# Side-chain substitutions in a minibinder against an HPr domain-containing protein

The target is an HPr domain-containing protein from Pseudomonadota.

Target sequence, which may be one domain of the protein: MDKTKQSSTKIIRESVEIANRKGLHARAAAQFVKEASKFKANIHVQCRDRRVPATSIMGLMMLTAGLGTVIQIEATGLEALEAIQSLKNLVLNKFSEE

Starting minibinder sequence: NNSNMSPEERKEREKEKELISKEMTKYANRVKKLKRKQKGGKYDKLIKRYMKKVEELVIELLRDQ

Predicted starting complex, target first:
């Protein structure tokens, strides 16, 4: 039962390690926000003691998530699982940079 | 959108985005320092000014999508 309806009310949380040299800098943060906006989901990013919405490029930059930093992506809503998978792939693919 | 730009236009736009990104990082770093050092909101007006500059740069960074 819950597996078939998990995307609308359940919080999906997954961790991913920053893999690009510049980390979650301005262009990477902009790509993250752009990708997140494609999904019907409410998305936040947690790093250390800060949690920011994935709608805020400045918020993401202020996380200071450099190479090797682990971030937690949290999503709720209809497409929460799809959003998490897409955003993890974006991070693991180094935001299409070095 | 990106499919309408020539290869040369795309290269120039990428250079522009890199410059915008560096400027955004400069202001973001200034805000981080001020927030860490300030007591009682001493730098709140300056922080707001820098954050507004970043907001303007975000618009330009994203203008072609």
């Amino acid at each position: 039962m819950d597996k078939t309806k998990q995307s609308s009310t359940k919080i999906i949380r997954e961790s991913v390690e920053i893999a690009n040299r510049k980390g979650l800098h301005a262009r990477a943060a902009a790509q993250f926000v752009k990708e997140a906006s494609k999904f019907k989901a409410n998305i936040h990013v947690q790093c250390r003691d800060r949690r920011v919405p994935a709608t805020s490029i400045m918020g993401l930059m202020m996380l200071t998530a450099g190479l090797g930093t682990v971030i937690q992506i949290e999503a709720t809503g209809l497409e929460a699982l799809e959003a998490i998978q897409s955003l993890k792939n974006l991070v693991l693919n180094k935001f299409s940079e070095e | 959108n990106n499919s309408n730009m020539s290869p040369e236009e795309r290269k120039e736009r990428e250079k522009e985005k890199e410059l915008i990104s560096k400027e955004m990082t400069k202001y973001a770093n200034r805000v981080k320092k001020l927030k860490r050092k300030q007591k009682g909101g001493k730098y709140d007006k300056l922080i707001k000014r820098y954050m507004k500059k970043v907001e303007e740069l975000v618009i330009e960074l994203l203008r072609d999508q």

All structures and effects described here come from computation, and none has been measured in an experiment.

## 1. M to E at position 51

The first variant replaces M51, which lies in the binder's second helix and rests against target M58, with glutamate. Predicted affinity rises sharply, and the substitution is carried forward.

E51 still rests against M58. Elsewhere, binder V54 gains contact with target I57 and binder Q65 forms a hydrogen bond to target Q31, while binder A28 leaves target M58 and binder K32 loses its hydrogen bond to target T64. Glutamate may cover the methionine with its methylene groups while turning its charge toward water, although the contacts do not fully explain so large a gain.

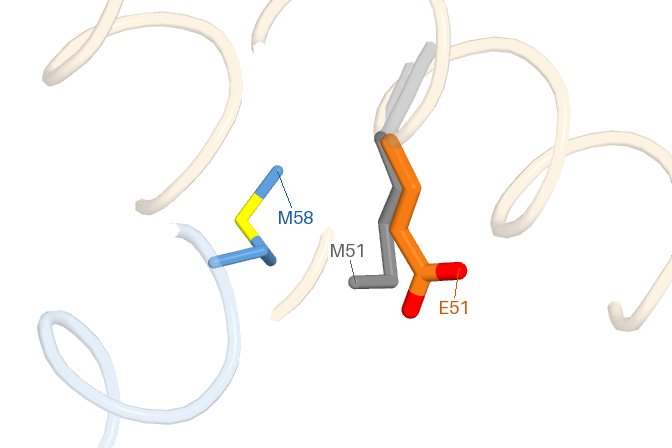
M to E at position 51, with the old binder laid onto the new pose, the old side chain in gray, the new one in orange and target M58 in blue. These views use one predicted model apiece and draw its polar contacts as dashes; the text goes by what most predictions agree on, which may be fewer bonds.

## 2. E to L at position 51

The newly introduced E51, in contact with target M58, now becomes leucine. The calculation strongly disfavors this variant relative to the best design so far, and E51 stays.

The binder can no longer be placed reliably on the target. Since glutamate outperforms both methionine and leucine, the position probably suits a polar tip, despite its hydrophobic neighbor.

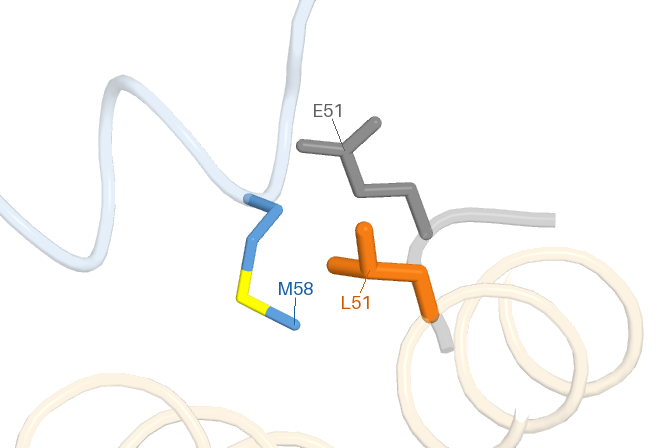
E to L at position 51, shown with target M58.

## 3. L to W at position 61

Binder L61, near the end of the second helix, lies against target R27 and is changed to tryptophan. The substitution is predicted to be very harmful.

No trustworthy arrangement of the complex emerges, so the new contacts are unknown. A rigid indole ring may be too bulky for the space that leucine occupies.

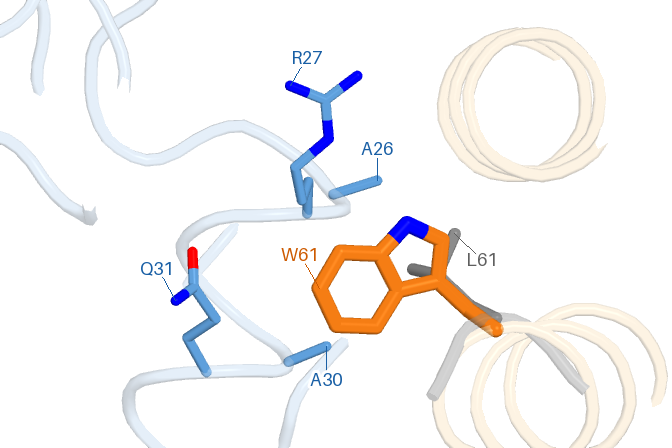
L to W at position 61, with target A26, R27, A30 and Q31.

## 4. V to L at position 31

In the binder's first helix, V31 touches target M58 and M62. Exchanging it for leucine makes predicted affinity fall steeply.

The model does not settle on a binding mode. Leucine is also hydrophobic, so the likely problem is shape: it reaches farther than valine and may crowd the methionines.

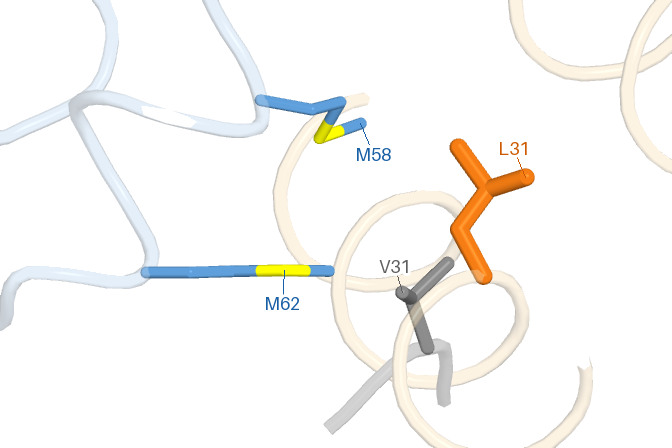
V to L at position 31, beside target M58 and M62.

## 5. L to Q at position 61

This variant puts glutamine in place of binder L61, the leucine lying against target R27. The substitution is expected to hurt considerably.

Q61 keeps the contact with R27, and binder A28 regains target M58, so no lost contact accounts for the result. Taken with the tryptophan variant, it suggests that this position needs a nonpolar side chain of moderate size along the arginine's aliphatic stem.

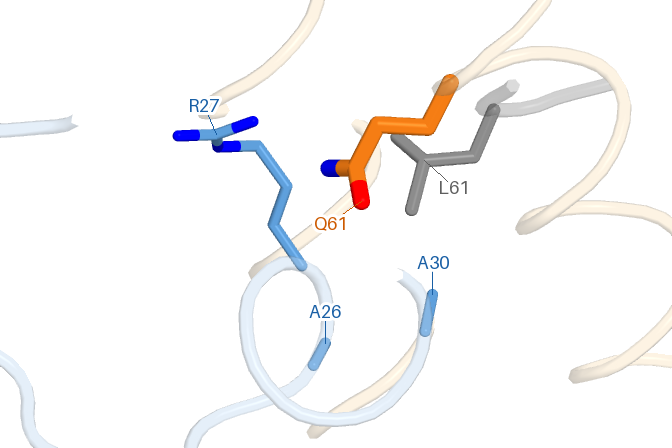
L to Q at position 61, with target A26, R27 and A30.

## 6. E to A at position 18

Binder E18, in the first helix, forms salt bridges with target K22 and R27. When it is shortened to alanine, predicted affinity decreases greatly.

A18 makes no lasting contact with the target. A methyl group has neither the reach nor the charge to engage these basic residues, and the loss of the salt bridges is the likely cause.

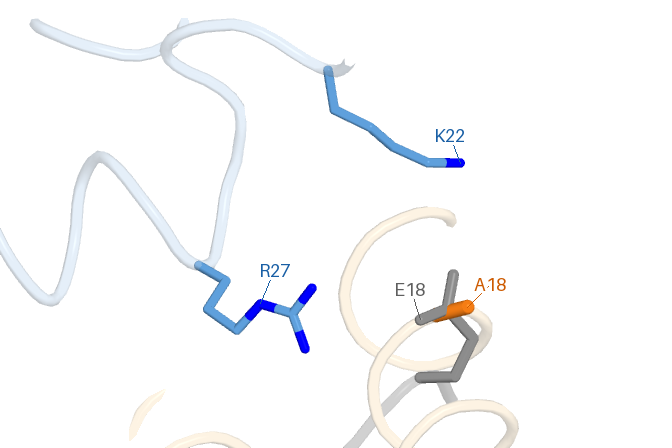
E to A at position 18, shown with target K22 and R27.

## 7. L to I at position 62

Binder L62, in the second helix, sits against target A30 and K34 and is replaced by its isomer, isoleucine. The calculation disfavors the change by a wide margin.

I62 has no stable hold on the target, and the hydrogen bond from binder Q65 to target Q31 disappears. Isoleucine branches closer to the backbone, which probably draws its bulk away from the surface that leucine reaches.

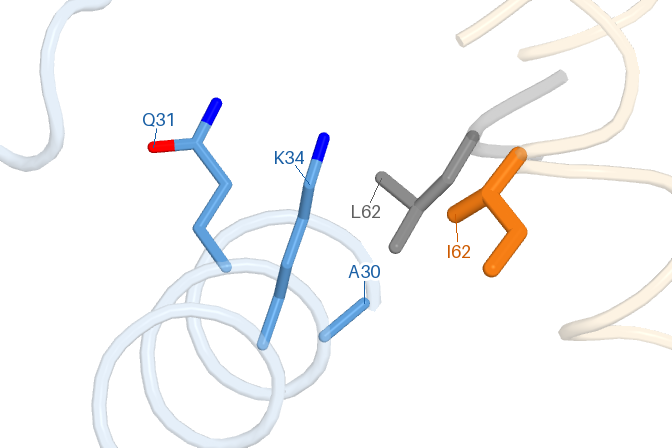
L to I at position 62, with target A30, Q31 and K34.

## 8. K to V at position 32

Valine replaces binder K32, a first-helix residue that leans on target M62. Predicted affinity falls far below that of the best design so far.

V32 still meets M62, but binder A28 shifts from target M61 to M58, and binder Q65 loses its hydrogen bond to target Q31. A short, branched residue with a low preference for helices may alter how the binder sits, even while its own contact survives.

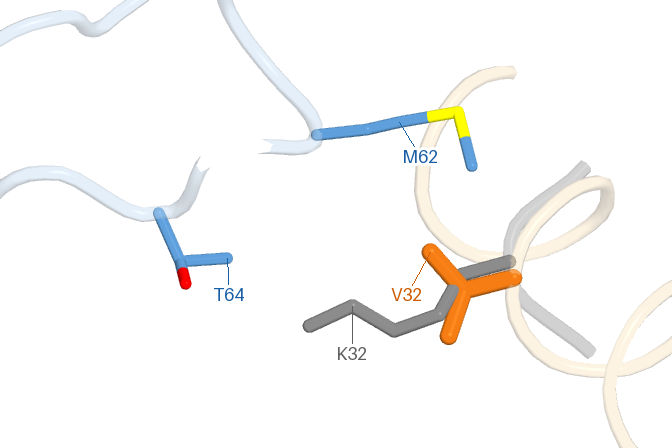
K to V at position 32, near target M62 and T64.

## 9. Q to W at position 65

The binder's terminal residue, Q65, lies beyond the second helix and hydrogen-bonds to target Q31. Substituting tryptophan is predicted to be highly harmful.

W65 lies against target R27 and Q31, but the hydrogen bond is gone. The added nonpolar contact apparently cannot compensate for the polar interaction that the amide provides.

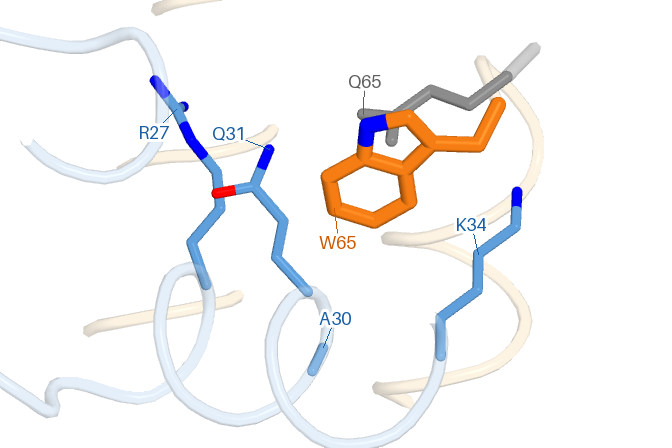
Q to W at position 65, with target R27, A30, Q31 and K34.

## 10. S to F at position 21

Binder S21, in the first helix, only grazes target A26 and R27 in the best design so far. Changing it to phenylalanine is expected to hurt badly.

The resulting complex is too uncertain for its contacts to be read. Light contact need not imply spare room: serine may sit where the two proteins approach too closely to admit an aromatic ring.

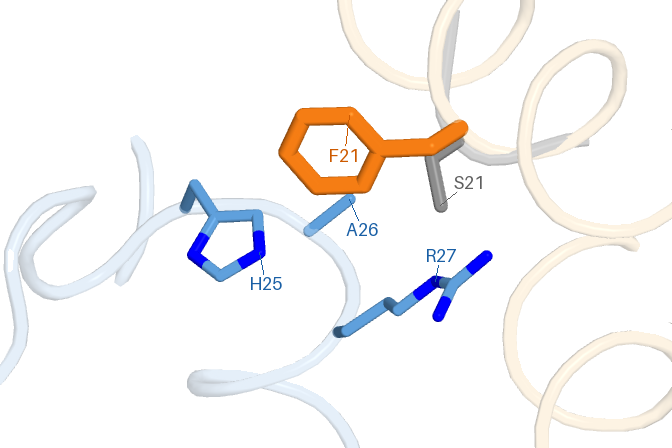
S to F at position 21, with the variant laid onto the earlier design's pose and target H25, A26 and R27 drawn.

## 11. K to L at position 35

Late in the first helix, binder K35 makes marginal contact with target M62. With leucine in its place, predicted affinity decreases sharply.

L35 is just as marginal against M62, and the hydrogen bond between binder Q65 and target Q31 is lost. The variant thus gives up a charge without gaining hydrophobic packing, though the local contacts do not explain the size of the penalty.

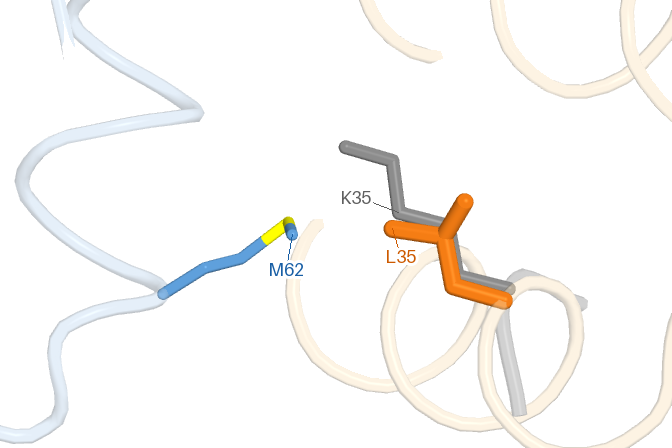
K to L at position 35, beside target M62.

## 12. A to I at position 28

Binder A28, in the first helix, presents its methyl group to target M61 and is enlarged to isoleucine. This variant is strongly disfavored by the calculation.

No dependable placement of the binder is found. Alanine probably lets the helix lie close to the target's methionines, whereas a larger side chain would hold it away.

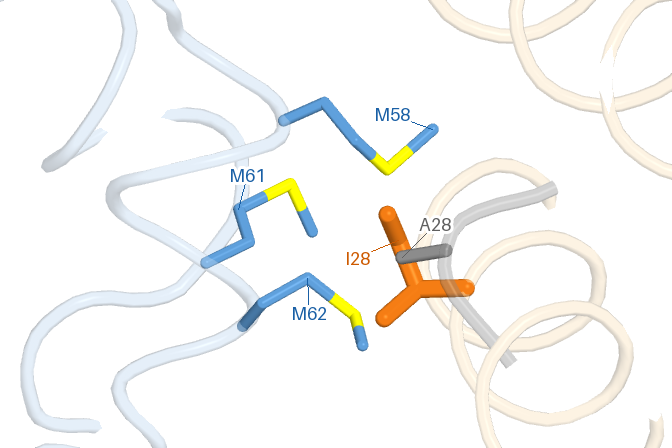
A to I at position 28, with target M58, M61 and M62.

## 13. K to V at position 17

Binder K17, in the first helix, runs alongside target R27, although both are positively charged. On substitution with valine, predicted affinity falls, though less steeply than in the preceding variant.

V17 keeps contact with R27, but the salt bridge from binder E14 to that arginine breaks. Binder V54 also parts from target I57, and binder Q65 loses its hydrogen bond to target Q31. Any relief of charge repulsion seems to be outweighed by these losses.

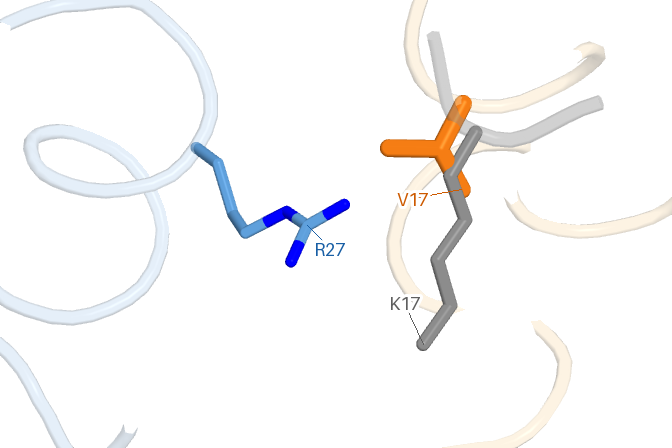
K to V at position 17, shown with target R27.

## 14. S to P at position 21

Proline replaces binder S21, which lightly brushes target A26 and R27. The substitution is predicted to do substantial harm.

P21 brushes the same residues, but its neighbors suffer: binder E14 loses its salt bridge to target R27, binder K17 its packing against R27, and binder E18 its salt bridge to target K22. Proline lacks a backbone hydrogen-bond donor and probably distorts the helix that aligns them. With the phenylalanine result, this points to a need for a residue that is both small and compatible with a helix.

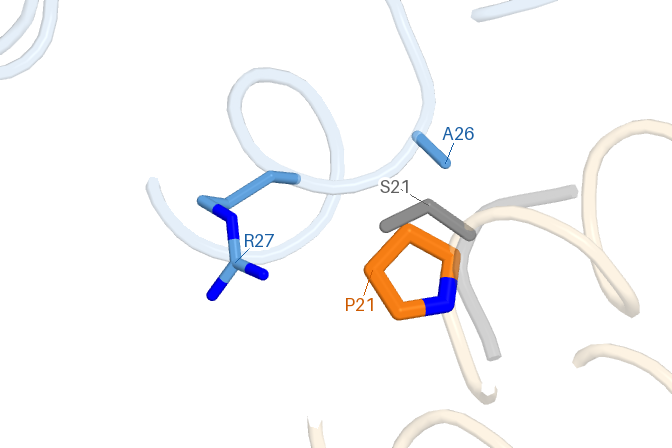
S to P at position 21, beside target A26 and R27.

## 15. K to Q at position 17

Binder K17, the lysine alongside target R27, is changed to uncharged glutamine. Predicted affinity decreases by a large amount.

Q17 scarcely reaches R27, and the salt bridge from binder E14 to that arginine is again lost. Because valine and glutamine share this loss, the long lysine chain may help hold R27 where E14 can pair with it.

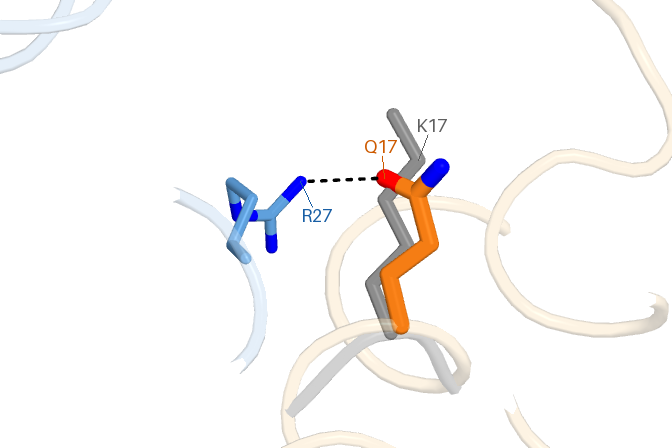
K to Q at position 17, shown with target R27.

## 16. V to A at position 31

Binder V31, in contact with target M58 and M62, is trimmed to alanine. The calculation heavily disfavors the result.

As with leucine here, the model yields no reliable complex. Alanine presumably leaves a gap where leucine adds too much, which suggests a narrow size preference at this position.

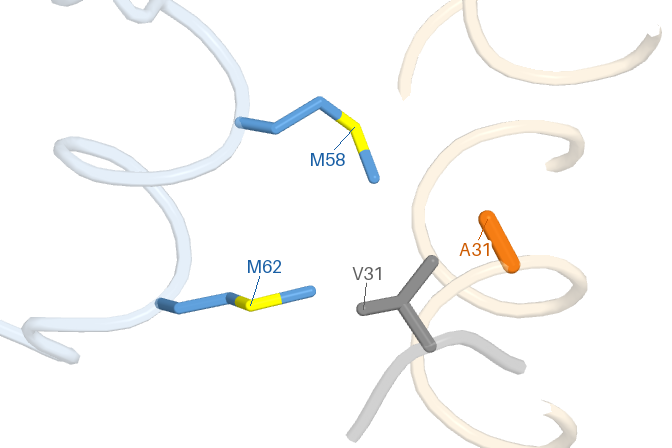
V to A at position 31, with target M58 and M62.

## 17. V to F at position 58

Binder V58, in the second helix, touches target A30 and I57 and is enlarged to phenylalanine. Predicted affinity increases, and this variant, carrying both E51 and F58, becomes the best design so far.

F58 keeps both contacts and extends to target V33. Binder M24 also gains target I57, while binder A28 moves from target M61 to M58. The ring probably fills a hydrophobic recess that valine occupies only in part.

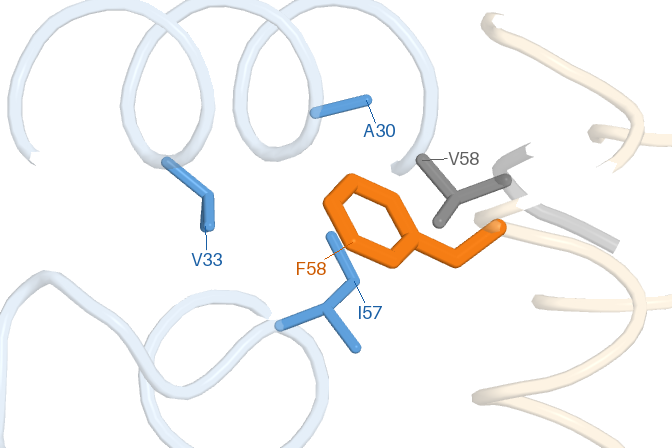
V to F at position 58, with target A30, V33 and I57.

## 18. E to R at position 55

Binder E55, in the second helix, skims target I57 and M58, and arginine reverses its charge. The substitution is predicted to be harmless but brings no clear gain, so E55 is retained.

R55 makes only faint contact with I57. Neither side chain forms a salt bridge with the target, which may explain why the sign of the charge matters little.

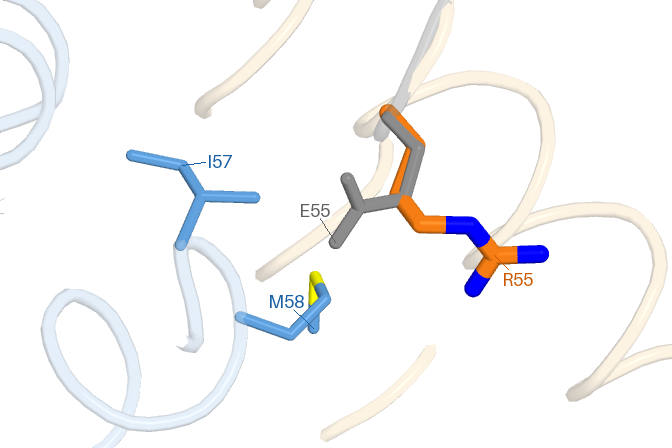
E to R at position 55, near target I57 and M58.

## 19. A to E at position 28

Glutamate replaces binder A28, which now rests against target M58. The substitution is expected to hurt severely, and alanine stays.

The binder's position on the target becomes uncertain. Both glutamate and isoleucine are larger than alanine, so crowding is a plausible shared cause, and burying a charge among methionines may add to the cost.

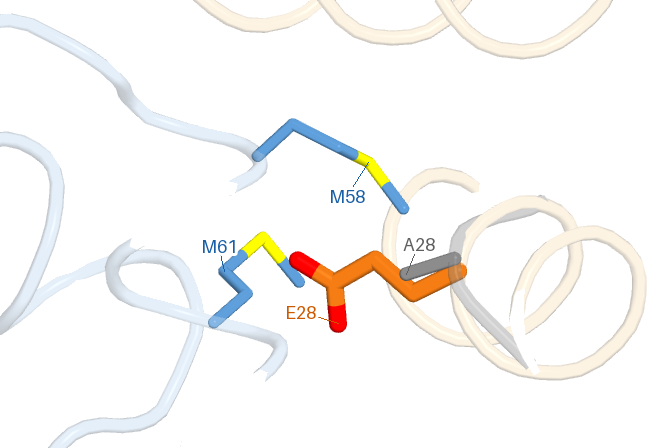
A to E at position 28, with the variant laid onto the earlier design's pose and target M58 and M61 drawn.

## The final design and what the target wants

The best design overall is variant 17, which combines M to E at position 51 with V to F at position 58. Its predicted affinity is far higher than that of the starting design, and its interface is modelled with confidence.

Final sequence: NNSNMSPEERKEREKEKELISKEMTKYANRVKKLKRKQKGGKYDKLIKRYEKKVEELFIELLRDQ

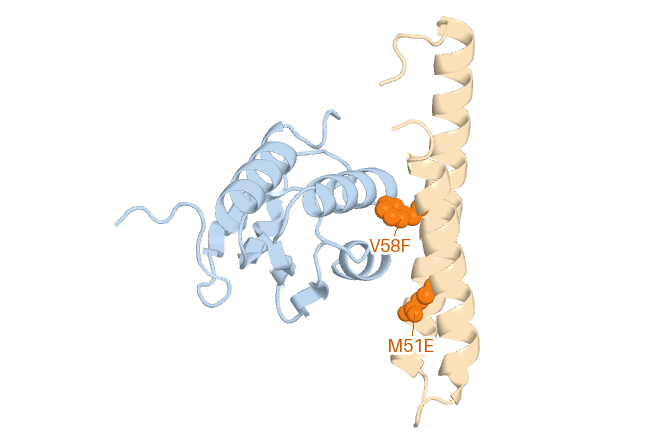
The whole final complex, with the target in pale blue, the binder in pale orange and the substituted side chains E51 and F58 as orange spheres.

The predictions favor a binder that covers the target's hydrophobic surface with closely fitted side chains. An aromatic residue at binder position 58 suits target A30, V33 and I57, and binder M24, which no variant alters, covers target A26, I57 and M61. Facing target M58 and M62, the preferred binder residues are a small alanine at 28, valine at 31, a long lysine at 32 and glutamate at 51. Leucine is favored at 61, against target R27, and at 62, against target A30 and K34.

Around this surface, the predictions favor specific polar partners. Acidic residues at binder positions 14 and 18 pair with target R27, and E18 also reaches target K22. Lysine at 17 and serine at 21 appear to support this arrangement, while glutamine at 65 hydrogen-bonds to target Q31 and K34 in the final model.

The calculation disfavors added bulk at binder positions 21, 28 and 61, proline at 21, a change of size at 31, glutamine at 61, isoleucine at 62 and loss of the polar interactions at 18 and 65. It also disfavors the hydrophobic replacements tried at 17, 32, 35 and 51, so a nearby methionine on the target is not reason enough to make a binder residue nonpolar.